Shaping a minibinder against an asparaginase

The starting design is a 74-residue minibinder whose three helices and connecting loop rest mostly against loops of its target, an asparaginase from Alphaproteobacteria (possibly one domain of it).

Target: MESVHVIITGGTIDSSYSPAEETARPNEYTVIPTYLMEKIKPYPALSFETICMLDSGDITDGIRNQIAEAIRKSQSRKIVITHGTNTMQKTAEYLAALPDVVQKTVILTGAMIPIKEFAMSDGGFNLGFALAEALSRPAGVYVCMNACTFPAGCVTKNFAAGRFEGLSS

Starting design: MRSKEELKKLIEKLFKEIKELFKKFVKSKDEKEKKEIKKKILEKLEKIDEYVKEGKMKAGEVPPSYGGYLFGIQ

Backbone model:
Amino acid sequence: MESVHVIITGGTIDSSYSPAEETARPNEYTVIPTYLMEKIKPYPALSFETICMLDSGDITDGIRNQIAEAIRKSQSRKIVITHGTNTMQKTAEYLAALPDVVQKTVILTGAMIPIKEFAMSDGGFNLGFALAEALSRPAGVYVCMNACTFPAGCVTKNFAAGRFEGLSS
Amino acid sequence: MRSKEELKKLIEKLFKEIKELFKKFVKSKDEKEKKEIKKKILEKLEKIDEYVKEGKMKAGEVPPSYGGYLFGIQ
Repeated sequence: MESVHVIITGGTIDSSYSPAEETARPNEYTVIPTYLMEKIKPYPALSFETICMLDSGDITDGIRNQIAEAIRKSQSRKIVITHGTNTMQKTAEYLAALPDVVQKTVILTGAMIPIKEFAMSDGGFNLGFALAEALSRPAGVYVCMNACTFPAGCVTKNFAAGRFEGLSS
Repeated sequence: MRSKEELKKLIEKLFKEIKELFKKFVKSKDEKEKKEIKKKILEKLEKIDEYVKEGKMKAGEVPPSYGGYLFGIQ
């Protein structure tokens, strides 16, 4: 069974509600490995690497380069990145511009609702979908949200519908 | 036709308004008031989508959003 390397950057999927700030904020520590390994127990082999725990608006090109280096160093050819939704496409486009990175299958995903505190989170659904797509898609960079796979640069967020949609569809 | 920079300023203003509406939504105990706040938030989100389309904005060009409203009203 081919392995998947999960790179963690934060975002709402890895957040908790902050009453003081009246919004979701990234947790101090990721819940993704515990969620996947202890609750979901998927058959594919997984490895985990945390780059940061940030809202997507705080992700810099320096951090995007760290993500790229993690992809390069991984022995896995299948990568899933958890990322906040607002700049997810920007990171996808950054990675898709790198000739060596596009030789692997790289999936970015996230959530609109945090996993930890919300039984009705979309995070588990998106993680499961992204893992399946990582194992089946050809090399390239993709965004997986809302049960859809979008090539990098072909997606935008529909704020009123609360979901991603294709640009060229 | 508005410039992309003018549209970004309008979007930023709408997100600030949505943030303030969401604060009222969370604190409200009146179901009628909550319903009206959700309607106002949705109308402003629709306007943001219109401005994004008008400006042909890529995801990285859209001003940062306040995402907490999504799980609080959906």

All structures and outcomes here are computed predictions, untested by experiment. Residues are the binder's unless marked as the target's.

Phe15, Leu45, Ile48 and Val62 gather around target Phe159, while Asp49 hydrogen-bonds to the backbone of target Phe159 and Ala160. In helix 3, Phe71 covers a hydrophobic patch of target Ala24, Ile113, Pro114 and Phe118. Each variant is made from, and compared with, the best design so far: the template.

Q: What follows from Phe22 to Tyr, Leu42 to Arg, Asp49 to Glu and Phe71 to Val? Phe22 has no steady partner, Leu42 touches target Ala160, Asp49 bonds to the target backbone, and Phe71 covers the patch.

A: The variant ranks lower, with no reliable placement on the target. Glutamate may be too long or valine too small, but the effects cannot be separated.

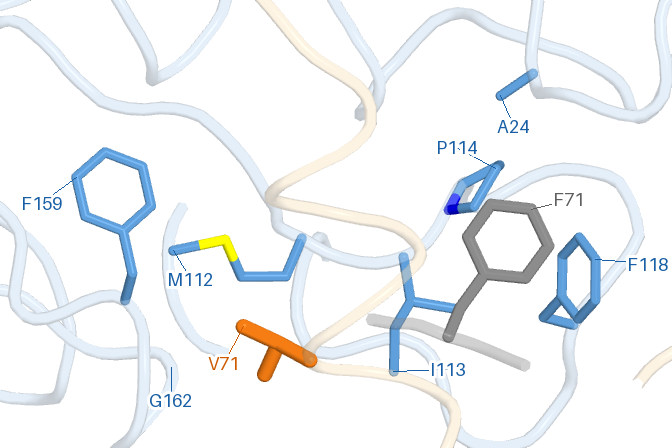
Phe71 (gray) to Val (orange), overlaid on the template's pose, with target Ala24, Ile113 and Phe118 (blue). In every panel, a dashed line is a polar contact in that particular model; the text follows the consensus of the predictions, so the two can differ.

Q: How do Phe15 to Met, Glu46 to His, Asp49 to Pro and Leu70 to Phe fare? Glu46 touches target Ala160; the others meet target Phe159, Leu70 only faintly.

A: They come out behind in the prediction, and the pose is uncertain. Proline lacks aspartate's hydrogen-bond acceptors and may distort helix 2.

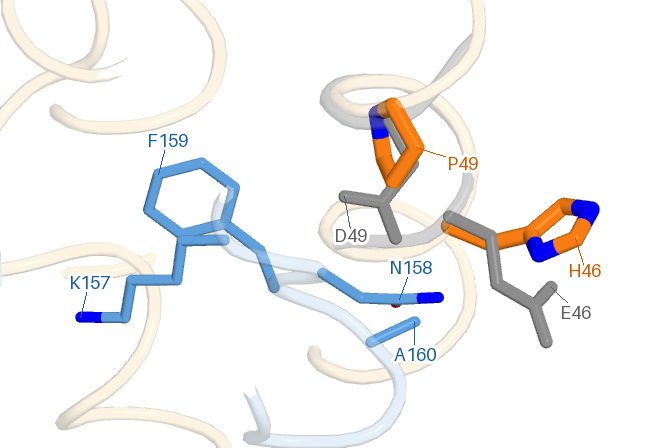
Asp49 to Pro and Glu46 to His, overlaid on the template's pose near target Phe159 and Ala160.

Q: What about Asp49 to Asn, Ser65 to Asp, Tyr66 to Met and Tyr69 to Phe? Tyr66 rests on target Thr23, while Ser65 and Tyr69 graze Asp49's partner, target Phe159.

A: The set is predicted to be deleterious and finds no clear pose. Neutral asparagine may accept backbone hydrogen bonds less well, though the other substitutions could be responsible.

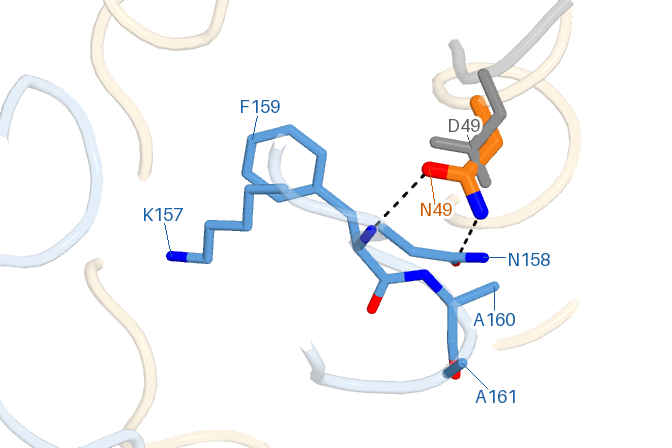
Asp49 to Asn beside target Asn158, Phe159 and Ala160.

Q: What happens with Asp49 to Gly and Gly60 to Ala? Asp49 holds the target backbone, and Gly60, in the loop, brushes target Lys90.

A: This ranks lower, without a dependable pose. Losing the carboxylate is a plausible cause, although the loop may also need glycine's flexibility.

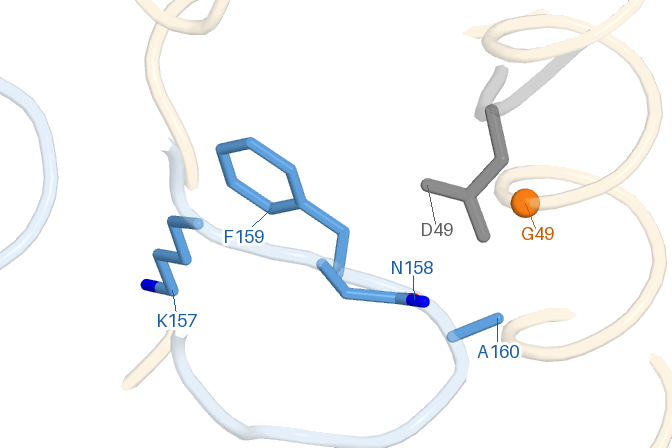
Asp49 to Gly beside target Asn158, Phe159 and Ala160.

Q: Val26 skims target Tyr17, and Phe71 covers the patch. What do Val26 to Ile and Phe71 to Tyr do?

A: The variant ranks higher and becomes the template. Ile26 has no steady contact. Tyr71 shifts to target Met112 and Gly162 and hydrogen-bonds to the backbone of target Phe159, while Tyr69 settles on target Tyr17, Ala24 and Pro114. The added hydroxyl may favor this two-ring arrangement.

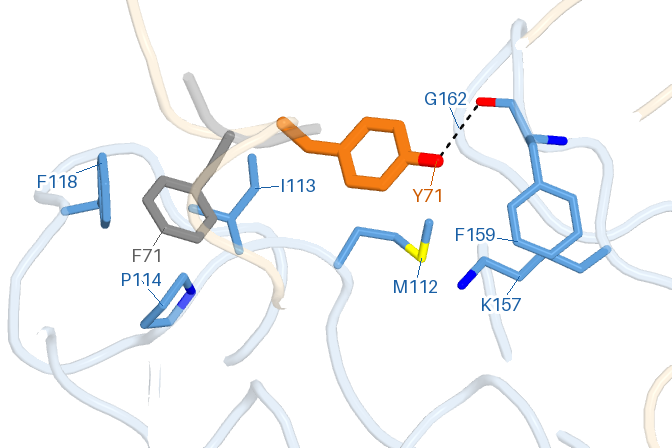
Phe71 to Tyr among target Met112, Phe159 and Gly162.

Q: What of Asp49 to Trp, Pro64 to Leu, Ser65 to Met and Tyr71 to Arg? Asp49 and Tyr71 bond to target Phe159, which Ser65 grazes, and Pro64 meets target Gly57.

A: They come out far behind, with no trustworthy pose. Replacing a carboxylate with bulk and bringing charge to a hydrophobic surface could both contribute.

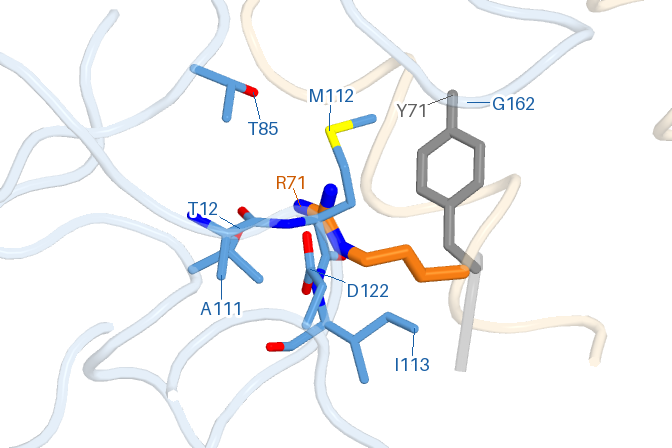
Tyr71 to Arg, overlaid on the template's pose near target Met112 and Ile113.

Q: How do Phe15 to Trp, Ala59 to Ser, Glu61 to Asp and Gly68 to Asn compare? Phe15 touches target Phe159, Ala59 target Gln89, and Glu61 nothing steadily; Gly68 skims the patch.

A: This variant ranks far higher and is the new template. Ser59 hydrogen-bonds to target Thr156 through both backbone and side chain, and to the backbone of target Lys157. Lys58 gains target Gln89, Gly153 and Leu167. Trp15 keeps target Phe159 as Val62 leaves it, and Asp61 and Asn68 touch little. Fastening the loop to the target strand probably explains much of the gain.

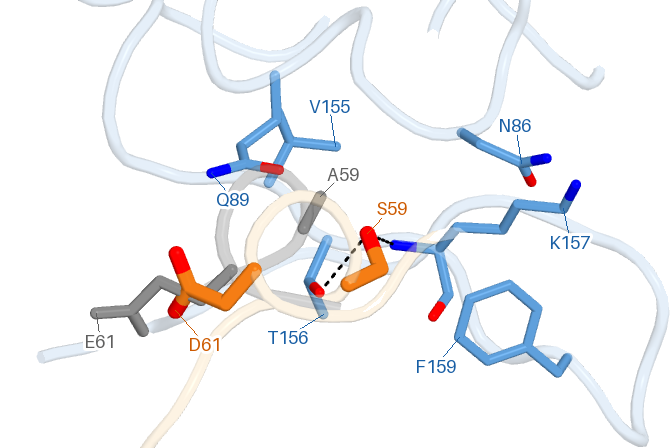
Ala59 to Ser and Glu61 to Asp, with target Gln89, Thr156 and Lys157.

Q: Lys27 forms a salt bridge with target Glu22, and Asp49 keeps its backbone bonds. What comes of Lys27 to Leu and Asp49 to Tyr?

A: The pair is predicted to be strongly deleterious and cannot be placed reliably, perhaps because both polar anchors go at once.

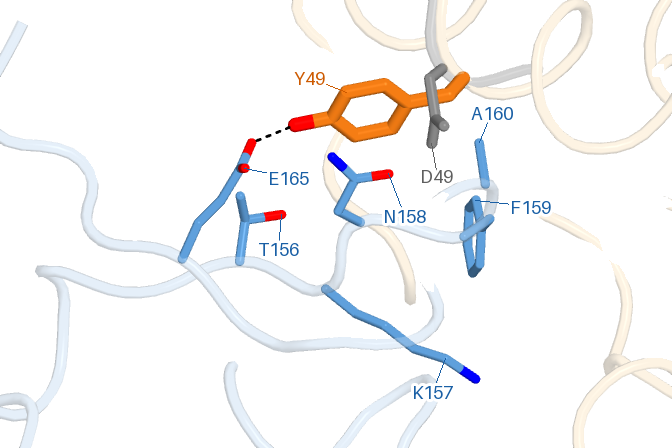
Asp49 to Tyr near target Asn158, Phe159 and Ala160.

Q: What if Leu42, Leu45, Ile48 and Pro63 each change to Val? The first three line target Phe159 and Ala160, and Pro63 meets target Thr87.

A: The variant ranks far lower, its pose unresolved. Valine's short reach and modest helix preference may undermine helix 2.

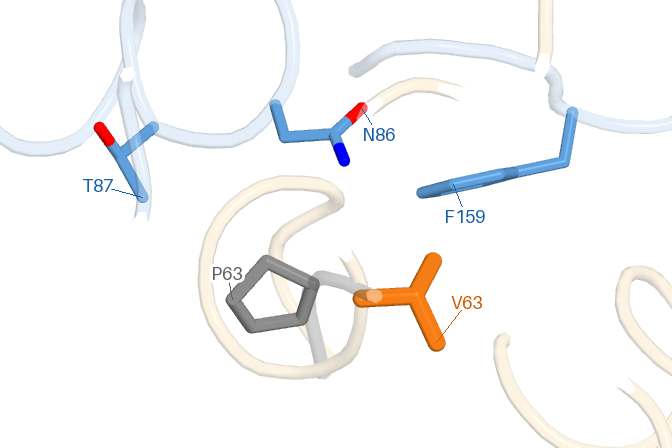
Pro63 to Val near target Asn86 and Thr87.

Q: Tyr69 lies on target Tyr17, Ala24, Pro114 and Phe118, while Gly72 brushes the patch. Where do Tyr69 to Phe and Gly72 to Met lead?

A: They come out ahead and are carried forward. Phe69 largely withdraws, Met72 takes over target Tyr17, and Tyr71 returns to the patch, giving up its hydrogen bond. The Lys27 salt bridge also goes, so better hydrophobic packing may outweigh these polar losses.

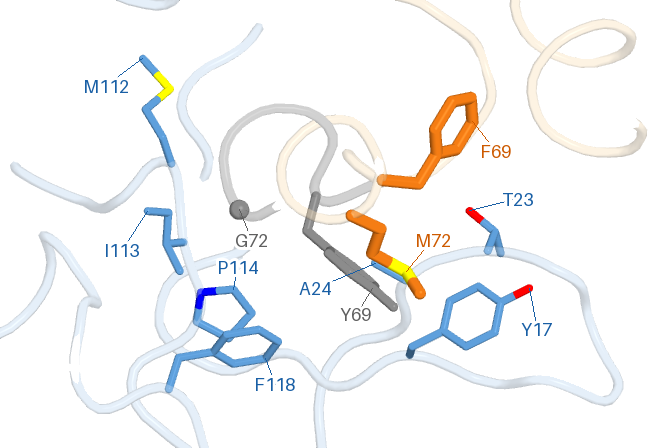
Tyr69 to Phe and Gly72 to Met, with target Tyr17, Ala24 and Phe118.

Q: Ser59 bonds to target Thr156 and Lys157, and Pro63 touches target Thr87. What about Ser59 to Ala with Pro63 to Ala?

A: The pair ranks lower. Ala59 keeps the backbone bond but loses the hydroxyl's bonds, the likeliest cost, while Ala63 meets target Asn86.

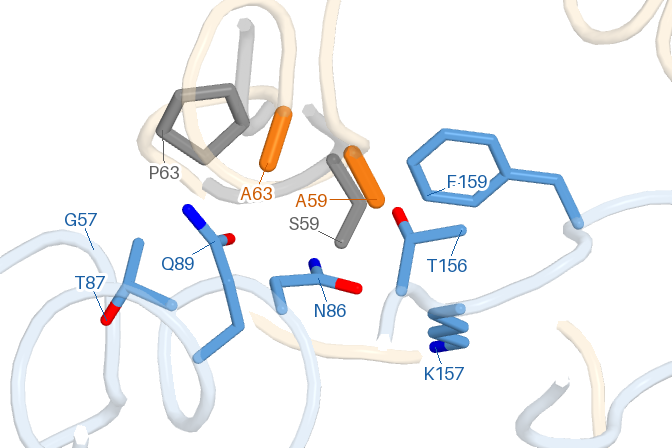
Ser59 to Ala and Pro63 to Ala, with target Asn86, Thr87 and Thr156.

Q: What results from Trp15 to Met, Asp49 to Ile, Gly60 to Tyr and Tyr71 to Trp? Trp15 and Asp49 hold target Phe159, Gly60's backbone bonds to target Gln89, and Tyr71 covers the patch.

A: The variant falls far behind in the prediction, and the binder shifts. Trp71 still packs broadly, but Met15, Leu45 and Glu46 lose contact, and the hydrogen bonds at 49 and 60 vanish. A loosened hold around target Phe159 is a likely cause.

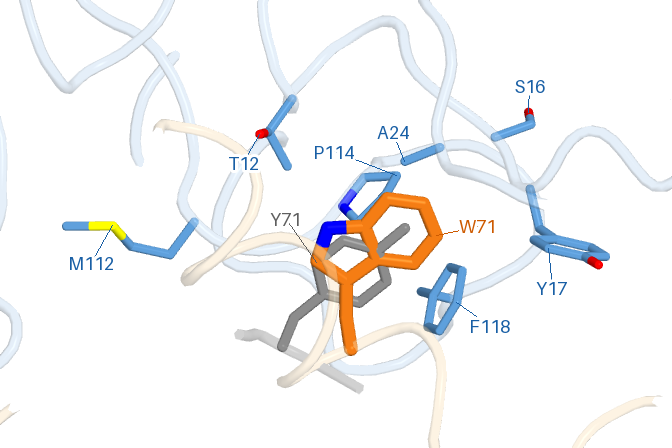
Tyr71 to Trp among target Tyr17, Ala24 and Phe118.

Q: Glu46 touches target Ala160, and Pro64 now touches target Asn86. How do Glu46 to Leu and Pro64 to His fare?

A: They are predicted to be deleterious. Both keep their partners and Asn68 gains hydrogen bonds, but Pro63 leaves target Thr87 and Gly67 loses its bond to target Thr23. These mixed changes offer no clear explanation.

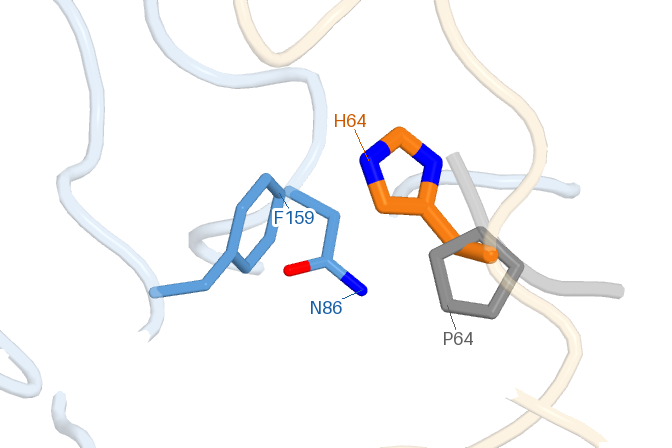
Pro64 to His near target Asn86 and Phe159.

Q: What follows from Lys58 to Leu and Gly67 to Ala? Lys58 lies along target Gln89 and Leu167, pairs with target Glu93 and bonds to the backbone of target Gly153; Gly67 bonds to target Thr23.

A: The variant ranks far lower. Ala67 keeps its bond, but Leu58 retains only the packing, suggesting that lysine's charged tip matters. Tyr71 also slides partly off the patch.

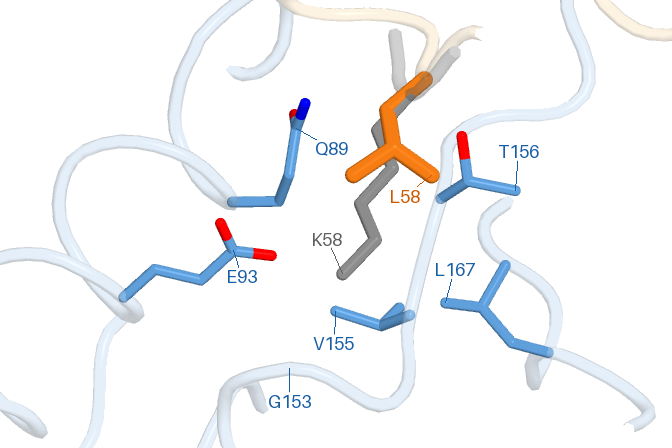
Lys58 to Leu among target Glu93, Gly153 and Leu167.

Q: Ile48 touches target Phe159, and Tyr71 spans the patch and target Thr12. What do Ile48 to Val and Tyr71 to Val do?

A: They come out far behind. Val48 keeps its partner, but Val71 reaches only target Ile113, and Met72 leaves target Tyr17. The patch seems to need a larger side chain.

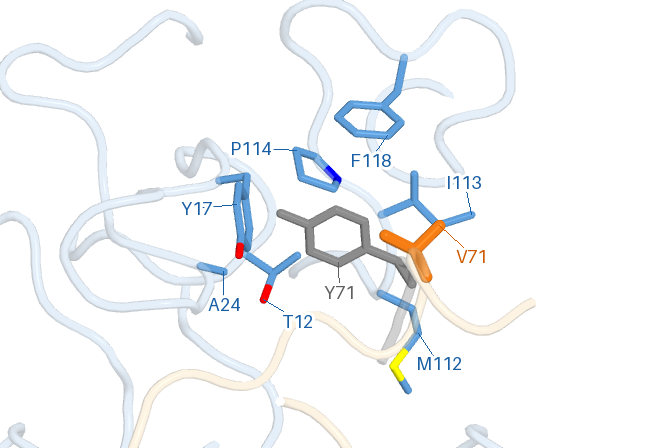
Tyr71 to Val among target Ala24, Ile113 and Phe118.

Q: Lys58 pairs with target Glu93, and Ser59 bonds to the target strand. What of Lys58 to Val and Ser59 to Phe?

A: The prediction is strongly deleterious, with no settled pose. Neither new side chain can hydrogen-bond, which probably unfastens the loop.

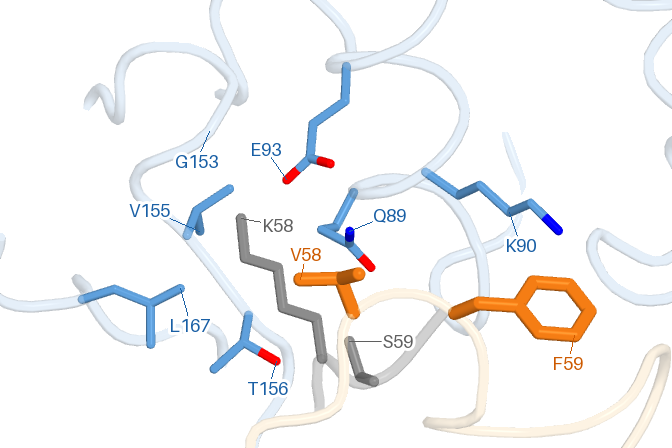
Ser59 to Phe and Lys58 to Val, overlaid on the template's pose near target Glu93 and Thr156.

The best design carries Phe15 to Trp, Val26 to Ile, Ala59 to Ser, Glu61 to Asp, Gly68 to Asn, Tyr69 to Phe, Phe71 to Tyr and Gly72 to Met. It ranks far above the start, with a confidently predicted interface.

Final design: MRSKEELKKLIEKLWKEIKELFKKFIKSKDEKEKKEIKKKILEKLEKIDEYVKEGKMKSGDVPPSYGNFLYMIQ

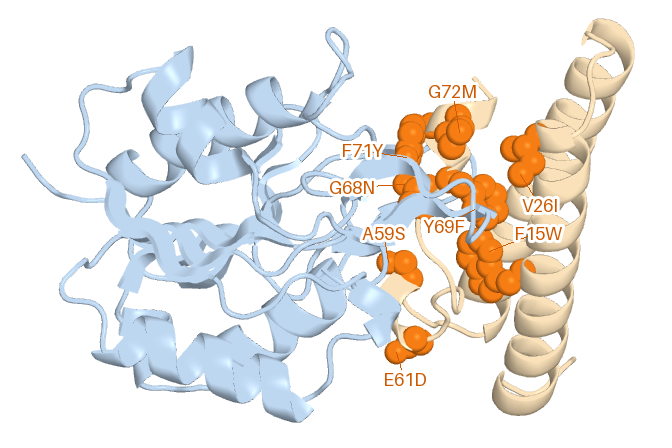
The final complex, target pale blue and binder pale orange, with substituted side chains as orange spheres.

The predictions favor three anchors, inferred from substitutions made in groups. Around target Phe159, they favor an aromatic at 15, hydrophobic Leu45 and Ile48, and Asp49 bonding to the backbone; every variant replacing that aspartate ranks lower. In the loop, they favor a positive Lys58 facing target Glu93 and the small hydroxyl of Ser59 against target Thr156 and Lys157. In helix 3, they favor Tyr71 across the hydrophobic patch and Met72 reaching target Tyr17. They disfavor swapping the polar anchors for hydrophobic residues, placing valine or arginine at 71, crowding helix 2 with valines and, less certainly, replacing the loop's prolines.